User: The target is a bacterial UspA domain-containing protein.

Target sequence: MFSRILVPVDFSEKCRRSLDIAVNIAGRYEGSIDLLHVIETLVDTEYSELESFYRKLERKALKDMDDLVASYRDGTADIHTHILFGNRGLEILNYAKQRNVGLIIMNSHAVDINQPAQGWGTISYKVALLSQCPVMLVK

Starting binder: DAEERIRNLGIPIRRAEEDGYVIVEIIYPSDDVIVIMKIPLEDLESRLSDIEEIAELIRSLSQ

Modelled complex:
């Protein structure tokens, strides 16, 4: 279950909490961590007009990923990084299935222990309800 | 008995049944964490060890 953990990141300050939890679990169970960022793509725009835009987004995402991982390089965590383009929820679900991910840990701004149904419209809850593996939502 | 094993874990766990599935929510209130598992109803007994493993993980995070 905990041999491969997927941590989708948006590079907000809160994504470090999800990653810290993942590092704790991976250390305890000798697992690996896949950090995934999805650059969402637009569906109705010509590719040539968007090529420079997506290249800038990709360059920024690569830098942000390197900056995030740099804080963890001195530890024992086995962290692998990936950047994909597409629909965020779909790419997370497909990645988890194809890589046999055993646990997804992601942030959810709508986590409410007393009213969990309020979060069901968010991407994090959609991933949780469609995932074949357990999903941990972190506030 | 699946329900007794879940109850004996000592961690808040909520269940809902929806369209042949059980949605298991394992709640860790002090850290605002919820683990969600959507399990086909026919698989619930075989997945109890997975639920127990998640509950033990949640307990260990409180230390």
């Amino acid at each position: 279950m905990f041999s491969r953990i997927l941590v989708p990141v948006d590079f907000s300050e809160k994504c470090r909490r999800s990653l810290d939890i993942a590092v704790n679990i991976a250390g305890r169970y000798e697992g690996s961590i896949d950090l995934l960022h999805v650059i969402e793509t637009l569906v109705d725009t010509e590719y040539s007009e968007l090529e420079s835009f997506y290249r800038k987004l990709e360059r920024k995402a690569l830098k942000d990923m390197d900056d995030l991982v740099a804080s963890y390089r001195d530890g024992t965590a086995d962290i692998h990084t990936h950047i994909l383009f597409g629909n965020r929820g779909l790419e997370i679900l497909n990645y988890a299935k194809q890589r046999n991910v055993g646990l997804i840990i992601m942030n959810s701004h709508a986590v409410d222990i007393n009213q969990p149904a309020q979060g069901w419209g968010t991407i994090s809850y959609k991933v949780a309800l469609l995932s074949q593996c357990p999903v941990m939502l972190v506030k | 008995d699946a329900e007794e094993r879940i109850r004996n874990l000592g961690i808040p766990i909520r269940r809902a049944e929806e369209d042949g599935y059980v949605i298991v929510e394992i709640i860790y209130p002090s850290d605002d964490v919820i683990v969600i598992m959507k399990i086909p109803l026919e698989d619930l007994e075989s997945r109890l060890s997975d639920i127990e493993e998640i509950a033990e993980l949640i307990r260990s995070l409180s230390q």

All structures and effects on binding here are computed estimates, untested by experiment.

What does V35→L do in the binder's third strand?

Expert: It is predicted to bind worse. V35 rests against target M136. Leucine also reaches P134, but binder E53 and I54 lose contact with target F2, suggesting that the extra bulk displaces the binder's second helix. The starting binder remains the parent sequence.

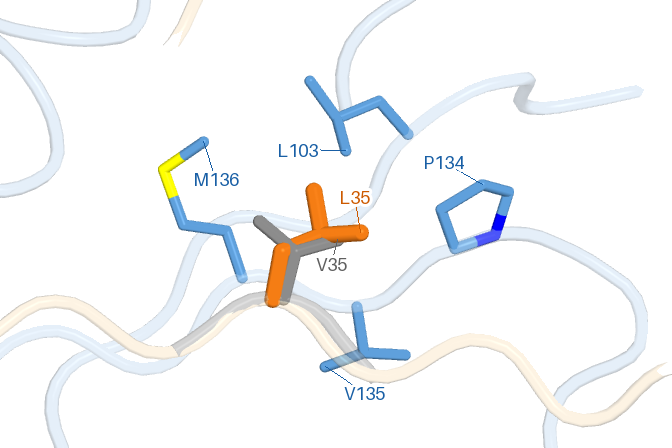
V35→L near target P134 and M136, with the old side chain gray, the new one orange and target residues blue. Throughout, dashed lines are the polar contacts of just the one model drawn; the discussion ignores those that don't recur across predictions.

User: What about P29→K, in a binder loop?

Expert: This is predicted to be neutral. Neither proline nor lysine touches the target consistently, and a new contact between binder I34 and target I113 brings no evident benefit.

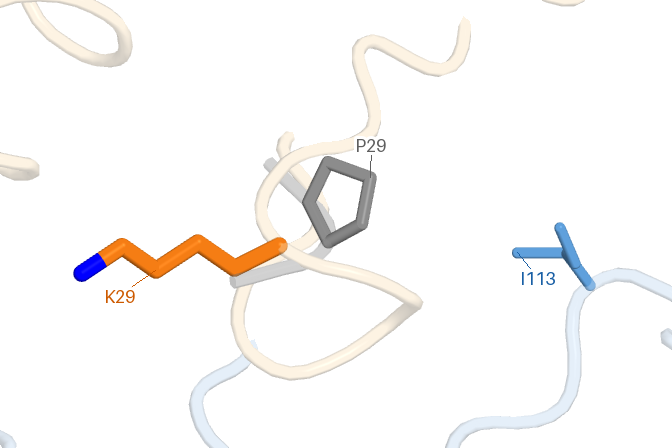
P29→K near target I113.

User: And R14→H in the first strand?

Expert: Predicted binding is about the same. Arginine grazes target P116, and the histidine ring sits more fully against it, apparently to little effect.

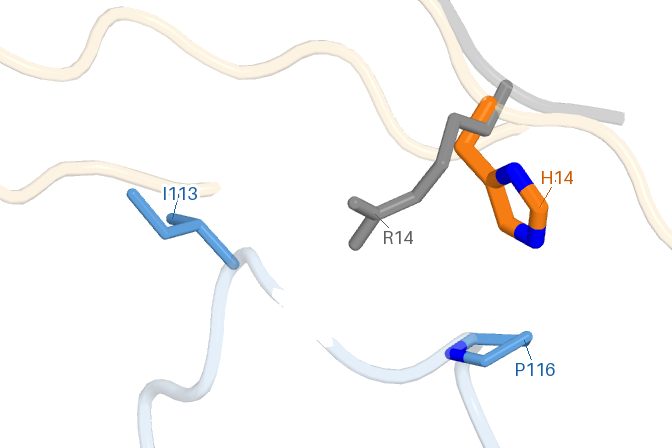
R14→H near target I113 and P116.

User: How does E53→M fare in the second helix?

Expert: It makes no appreciable predicted difference. Both side chains lie against target M1 and F2, so the acidic group seems dispensable.

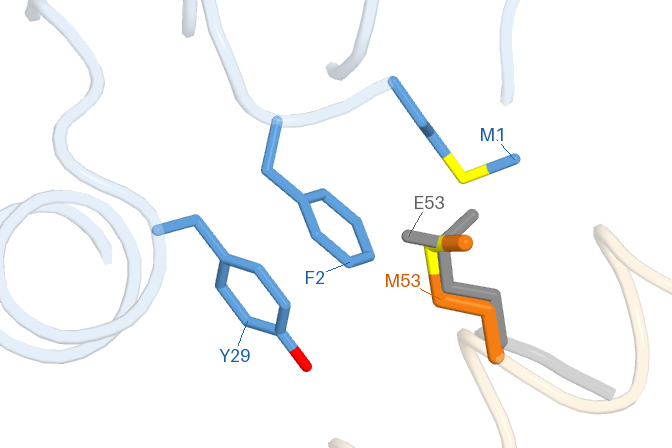
E53→M near target M1, F2 and Y29.

User: What happens with D31→L, in the loop before the third strand?

Expert: The substitution is predicted to be neutral. Aspartate has no lasting target contact, while L31 hydrogen-bonds to target R17 through its backbone, which needs no particular side chain. Binder L57 and L61 also reach target Y29 and I25, respectively. The parent sequence is still the starting binder.

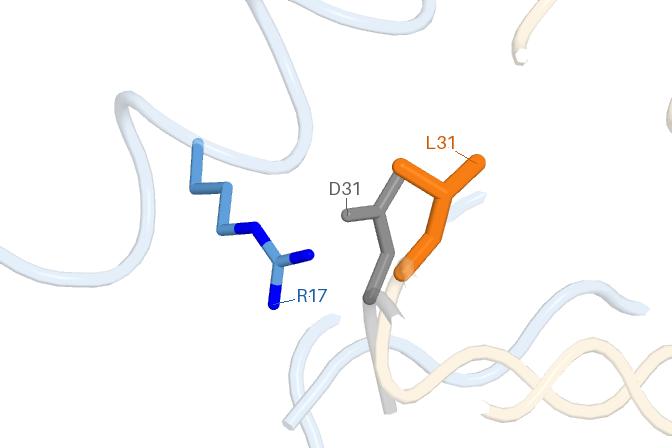
D31→L near target R17.

User: And V33→I in the third strand?

Expert: This design is predicted to bind better. Valine contacts target M136, whereas isoleucine spans M136 and V138. Its extra methyl group probably covers more hydrophobic surface while preserving the beta-branched shape that suits a strand. The design becomes the parent sequence.

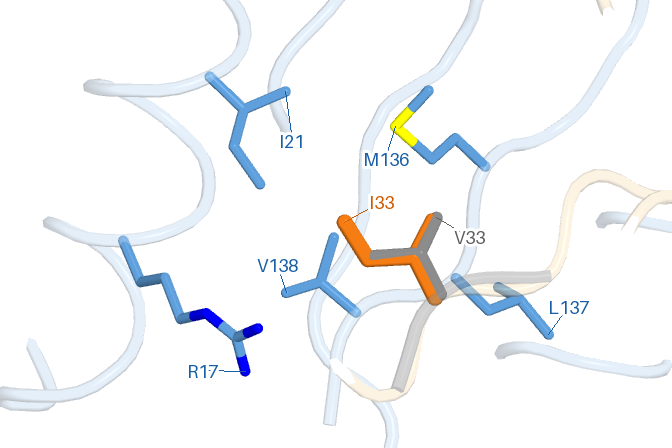
V33→I near target M136 and V138.

User: What if the loop substitutions P29→Y and D31→W accompany L61→A in the second helix?

Expert: Together they are predicted to be deleterious. Y29 gains contact with target I113, and W31 retains the backbone hydrogen bond to target R17 that D31 now makes. L61 skims target I21, N24 and M136, while alanine skims I21, N24 and R28. Losing hydrophobic bulk there may hurt, but no single substitution can be blamed.

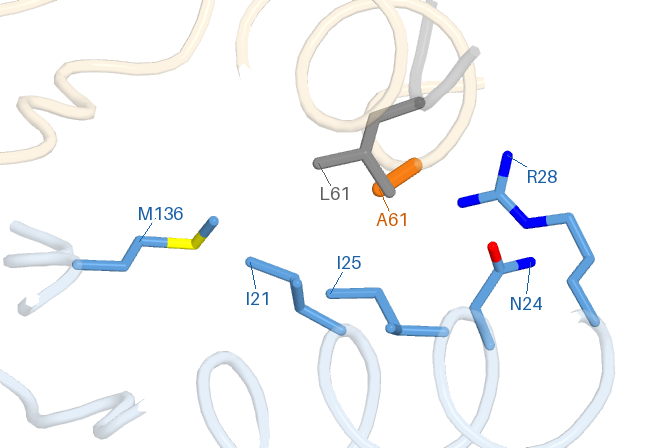
L61→A near target I21, N24 and R28.

User: Does reversing the charge with E53→K matter?

Expert: Predicted binding hardly changes. Contact with target F2 becomes marginal, so this helix position seems to contribute little through either that contact or its charge.

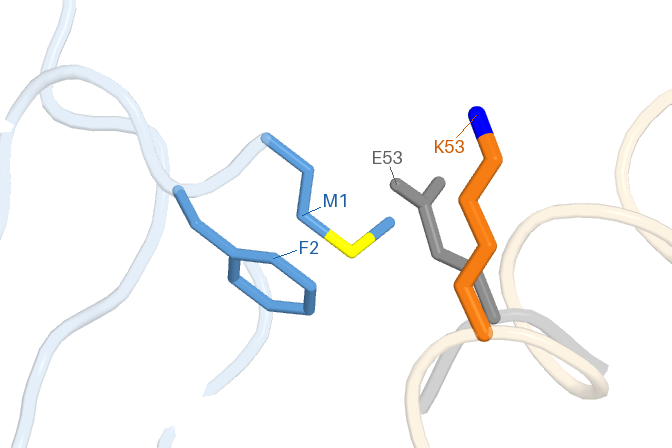
E53→K near target M1 and F2.

User: What does V35→Y do in the third strand?

Expert: It gives a large predicted loss. Tyrosine keeps target M136 and adds L103 and P134. Meanwhile, binder E53 loses target F2 and binder L57 meets target R28. As with leucine, a larger side chain here seems to shift the helix, despite making more contacts itself.

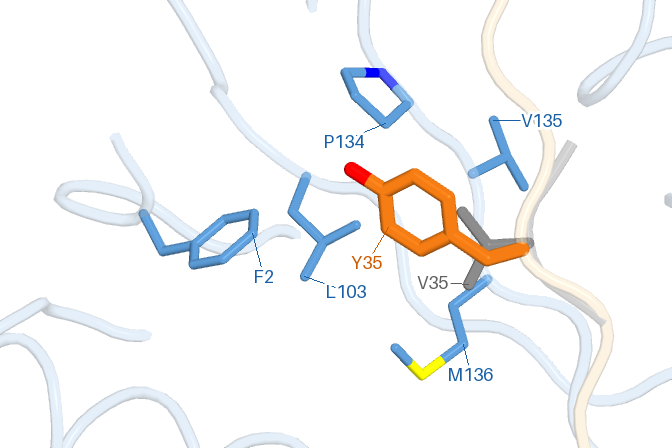
V35→Y near target L103, P134 and M136.

User: And its neighbor, I34→V?

Expert: That is predicted to be neutral. Valine gives up isoleucine's contacts with target V111 and I113 but preserves the backbone hydrogen bond to L137. Strand pairing may matter more here than side-chain reach.

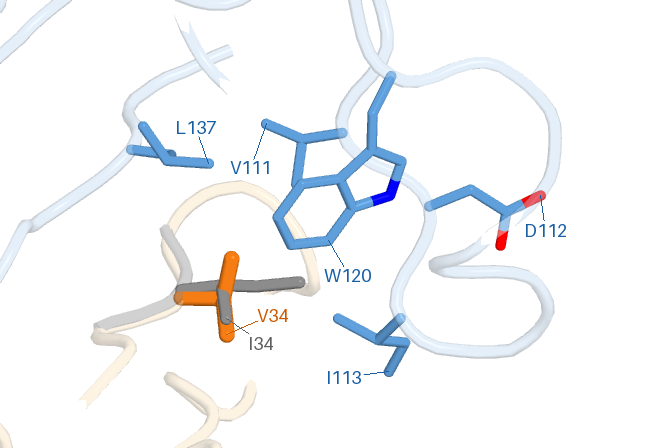
I34→V near target V111, I113 and L137.

User: How about I34→L with I54→S and L57→M in the second helix?

Expert: The combination is predicted to destabilize the complex. L34 trades target V111 and I113 for W120, still pairing with L137. M57 keeps target F2 and I25 and adds M136. I54 nestles against target M1, F2 and P134, whereas serine only brushes M1 and F2. A small polar residue in that hydrophobic patch is a plausible cause, though it is not tested alone.

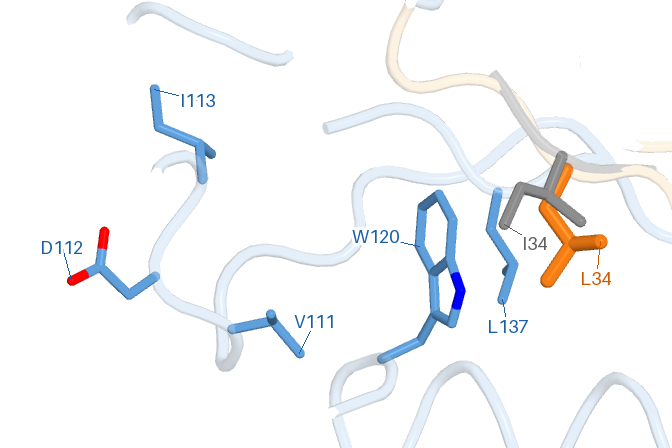
I34→L near target V111, I113 and W120.

User: What comes of D31→F, I33→T and L61→F together?

Expert: The design is predicted to bind worse. F31 keeps the backbone bond to target R17, and F61 presses against target I21, I25 and R28 more fully than leucine does. Binder P29 and I34 gain target I113 and P116, respectively. However, the smaller, polar T33 holds M136 but loses V138, and binder I54 loses target F2. These losses may outweigh the additions, although their effects cannot be separated.

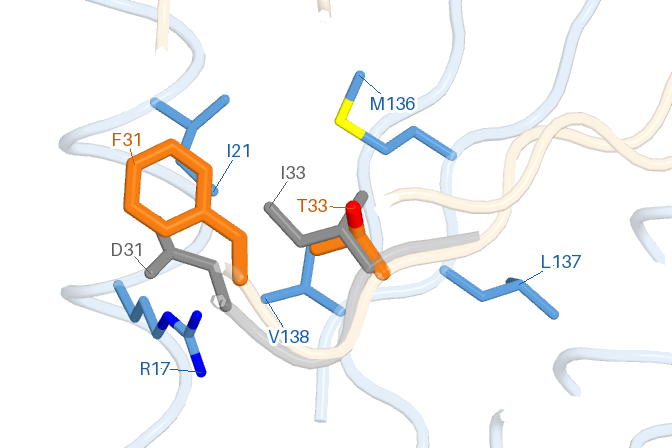
I33→T and D31→F near target R17, M136 and V138.

User: And I36→K in the third strand?

Expert: A loss is predicted. Isoleucine covers target Y125 and A128. Lysine keeps A128 and the backbone bond to V135 but loses Y125, and its charge probably suits this nonpolar surface poorly.

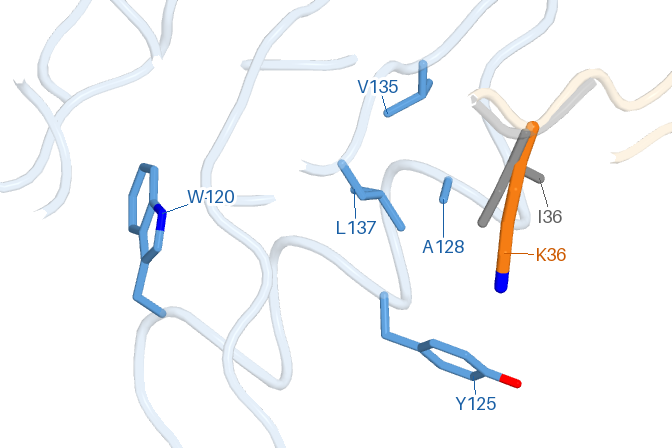
I36→K near target Y125, A128 and V135.

User: What about I23→L in the second strand?

Expert: It is predicted to be deleterious. Both residues touch target L129, so the contacts do not explain the result. Leucine's lower preference for strands is one possibility.

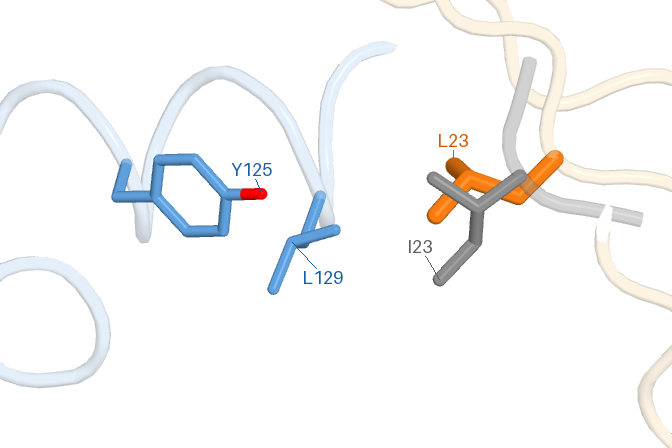
I23→L near target Y125 and L129.

User: How does D31→E do with the helix substitutions E53→L and I58→V?

Expert: Predicted binding is essentially unchanged. E31 adds a salt bridge to its backbone bond with target R17, L53 adds target Y29 to its F2 contact, and V58 grazes target M136 as isoleucine does. The parent sequence still carries only V33→I.

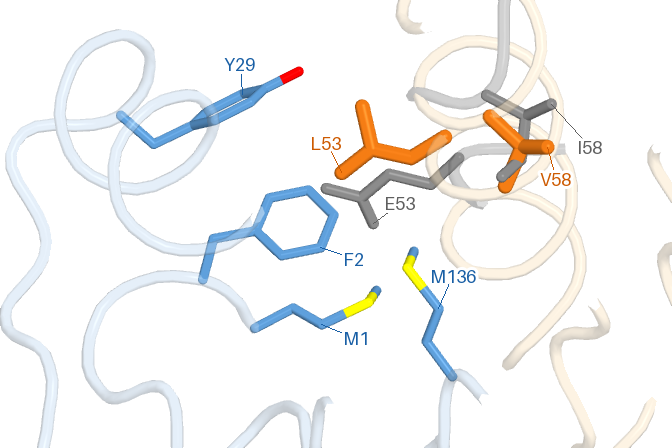
E53→L and I58→V near target F2, Y29 and M136.

User: And I27→P in the second strand, with E53→Q and I58→L?

Expert: These are predicted to stabilize the complex. Proline gives up isoleucine's contact with target I113, Q53 touches target M1 as well as F2, and L58 still only skims target M136. Elsewhere, binder D31 gains a backbone hydrogen bond to target K139, and binder I34 settles against target L137. The strand may be better seated, but no substitution can take individual credit. All three join the parent sequence.

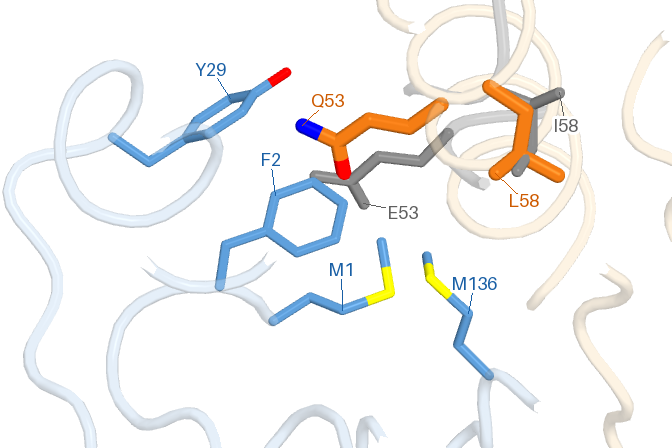
E53→Q and I58→L near target M1, F2 and M136.

User: What does L61→K do near the end of the second helix?

Expert: This design is predicted to bind far worse. Leucine rests against target N24, while lysine makes only glancing contact with I21, N24 and R28. The binder also loses D31's bond to target K139 and I54's contact with target F2. A positive charge near R28 and the hydrophobic I21 may unsettle the wider interface.

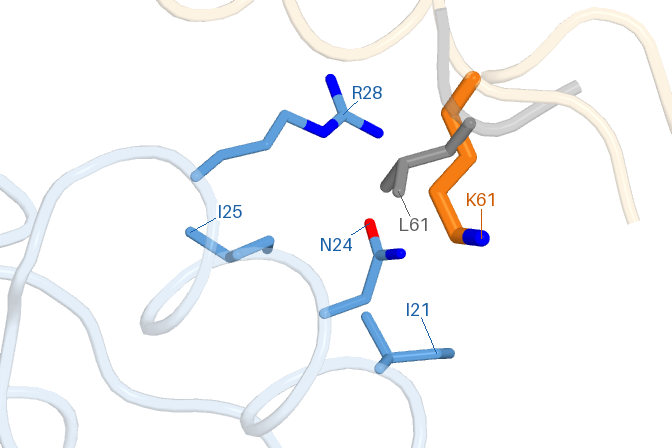
L61→K near target I21, N24 and R28.

User: And R47→L, earlier in that helix?

Expert: It brings a predicted loss. Arginine only brushes target P134, leucine makes no persistent contact, and binder I54 loses target F2. R47 may help position the helix, but its own contact explains little.

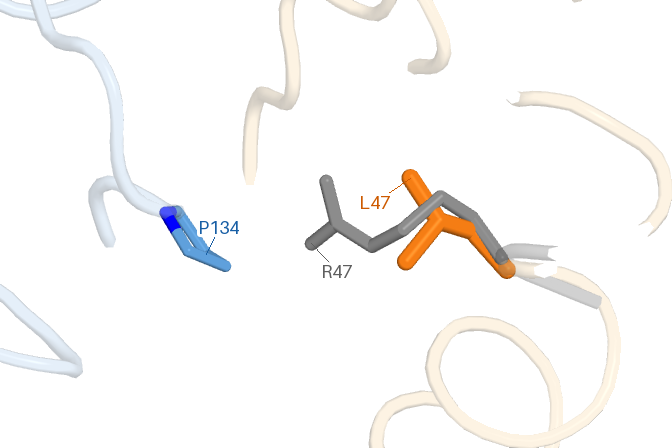
R47→L near target P134.

User: What about I26→V in the second strand, D32→E in the loop and S46→A in the second helix?

Expert: The set is predicted to be neutral. Positions 26 and 46 have no stable target contact before or after. E32 preserves aspartate's salt bridge to target R17 and backbone bond to K139, while its side chain leans on R17 instead of K139. Binder D31 gains a salt bridge to target K139 without evident benefit. The parent sequence stays.

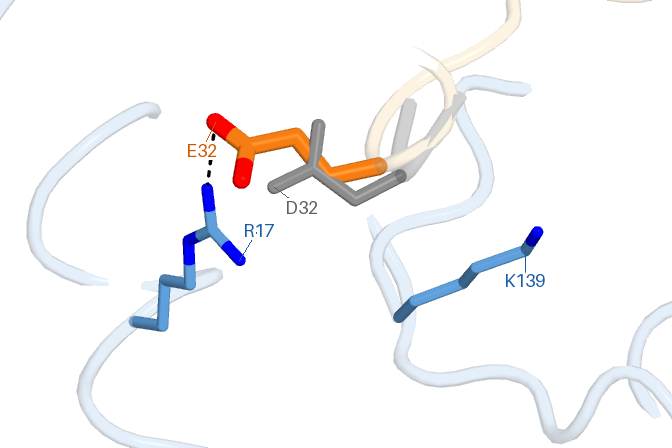
D32→E near target R17 and K139.

User: Which design is best overall, and what does this target want?

Expert: The best carries I27→P, V33→I, E53→Q and I58→L. It is predicted to bind far better than the starting binder, with a confidently modeled interface.

Final binder: DAEERIRNLGIPIRRAEEDGYVIVEIPYPSDDIIVIMKIPLEDLESRLSDIEQIAELLRSLSQ

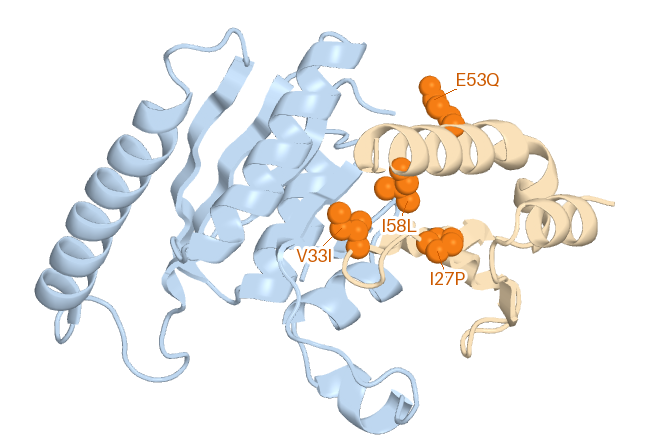
The final complex, with the target pale blue, the binder pale orange and side chains that differ from the start as orange spheres.

The predictions favor a binder strand that pairs with the target's backbone, joining binder positions 32, 34 and 36 to target K139, L137 and V135. Beta-branched hydrophobic side chains suit this strand: I33 across target M136 and V138, a compact V35 against M136, isoleucine or valine at 34, and I36 against target Y125 and A128. Binder M37 covers target P134, and either acidic residue at 32 can pair with target R17.

The second helix supplies the other main surface, with binder I54 against target M1, F2 and P134, L57 against F2 and I25, and L61 beside N24. Position 53 tolerates varied side chains, and extra contacts there or at 31 bring no clear predicted gain by themselves.

The predictions argue against enlarging binder V35, putting lysine at 36 or 61, and replacing I23 or R47 with leucine. Less certainly, since the evidence comes from combined substitutions, they also disfavor small polar residues at 33 and 54.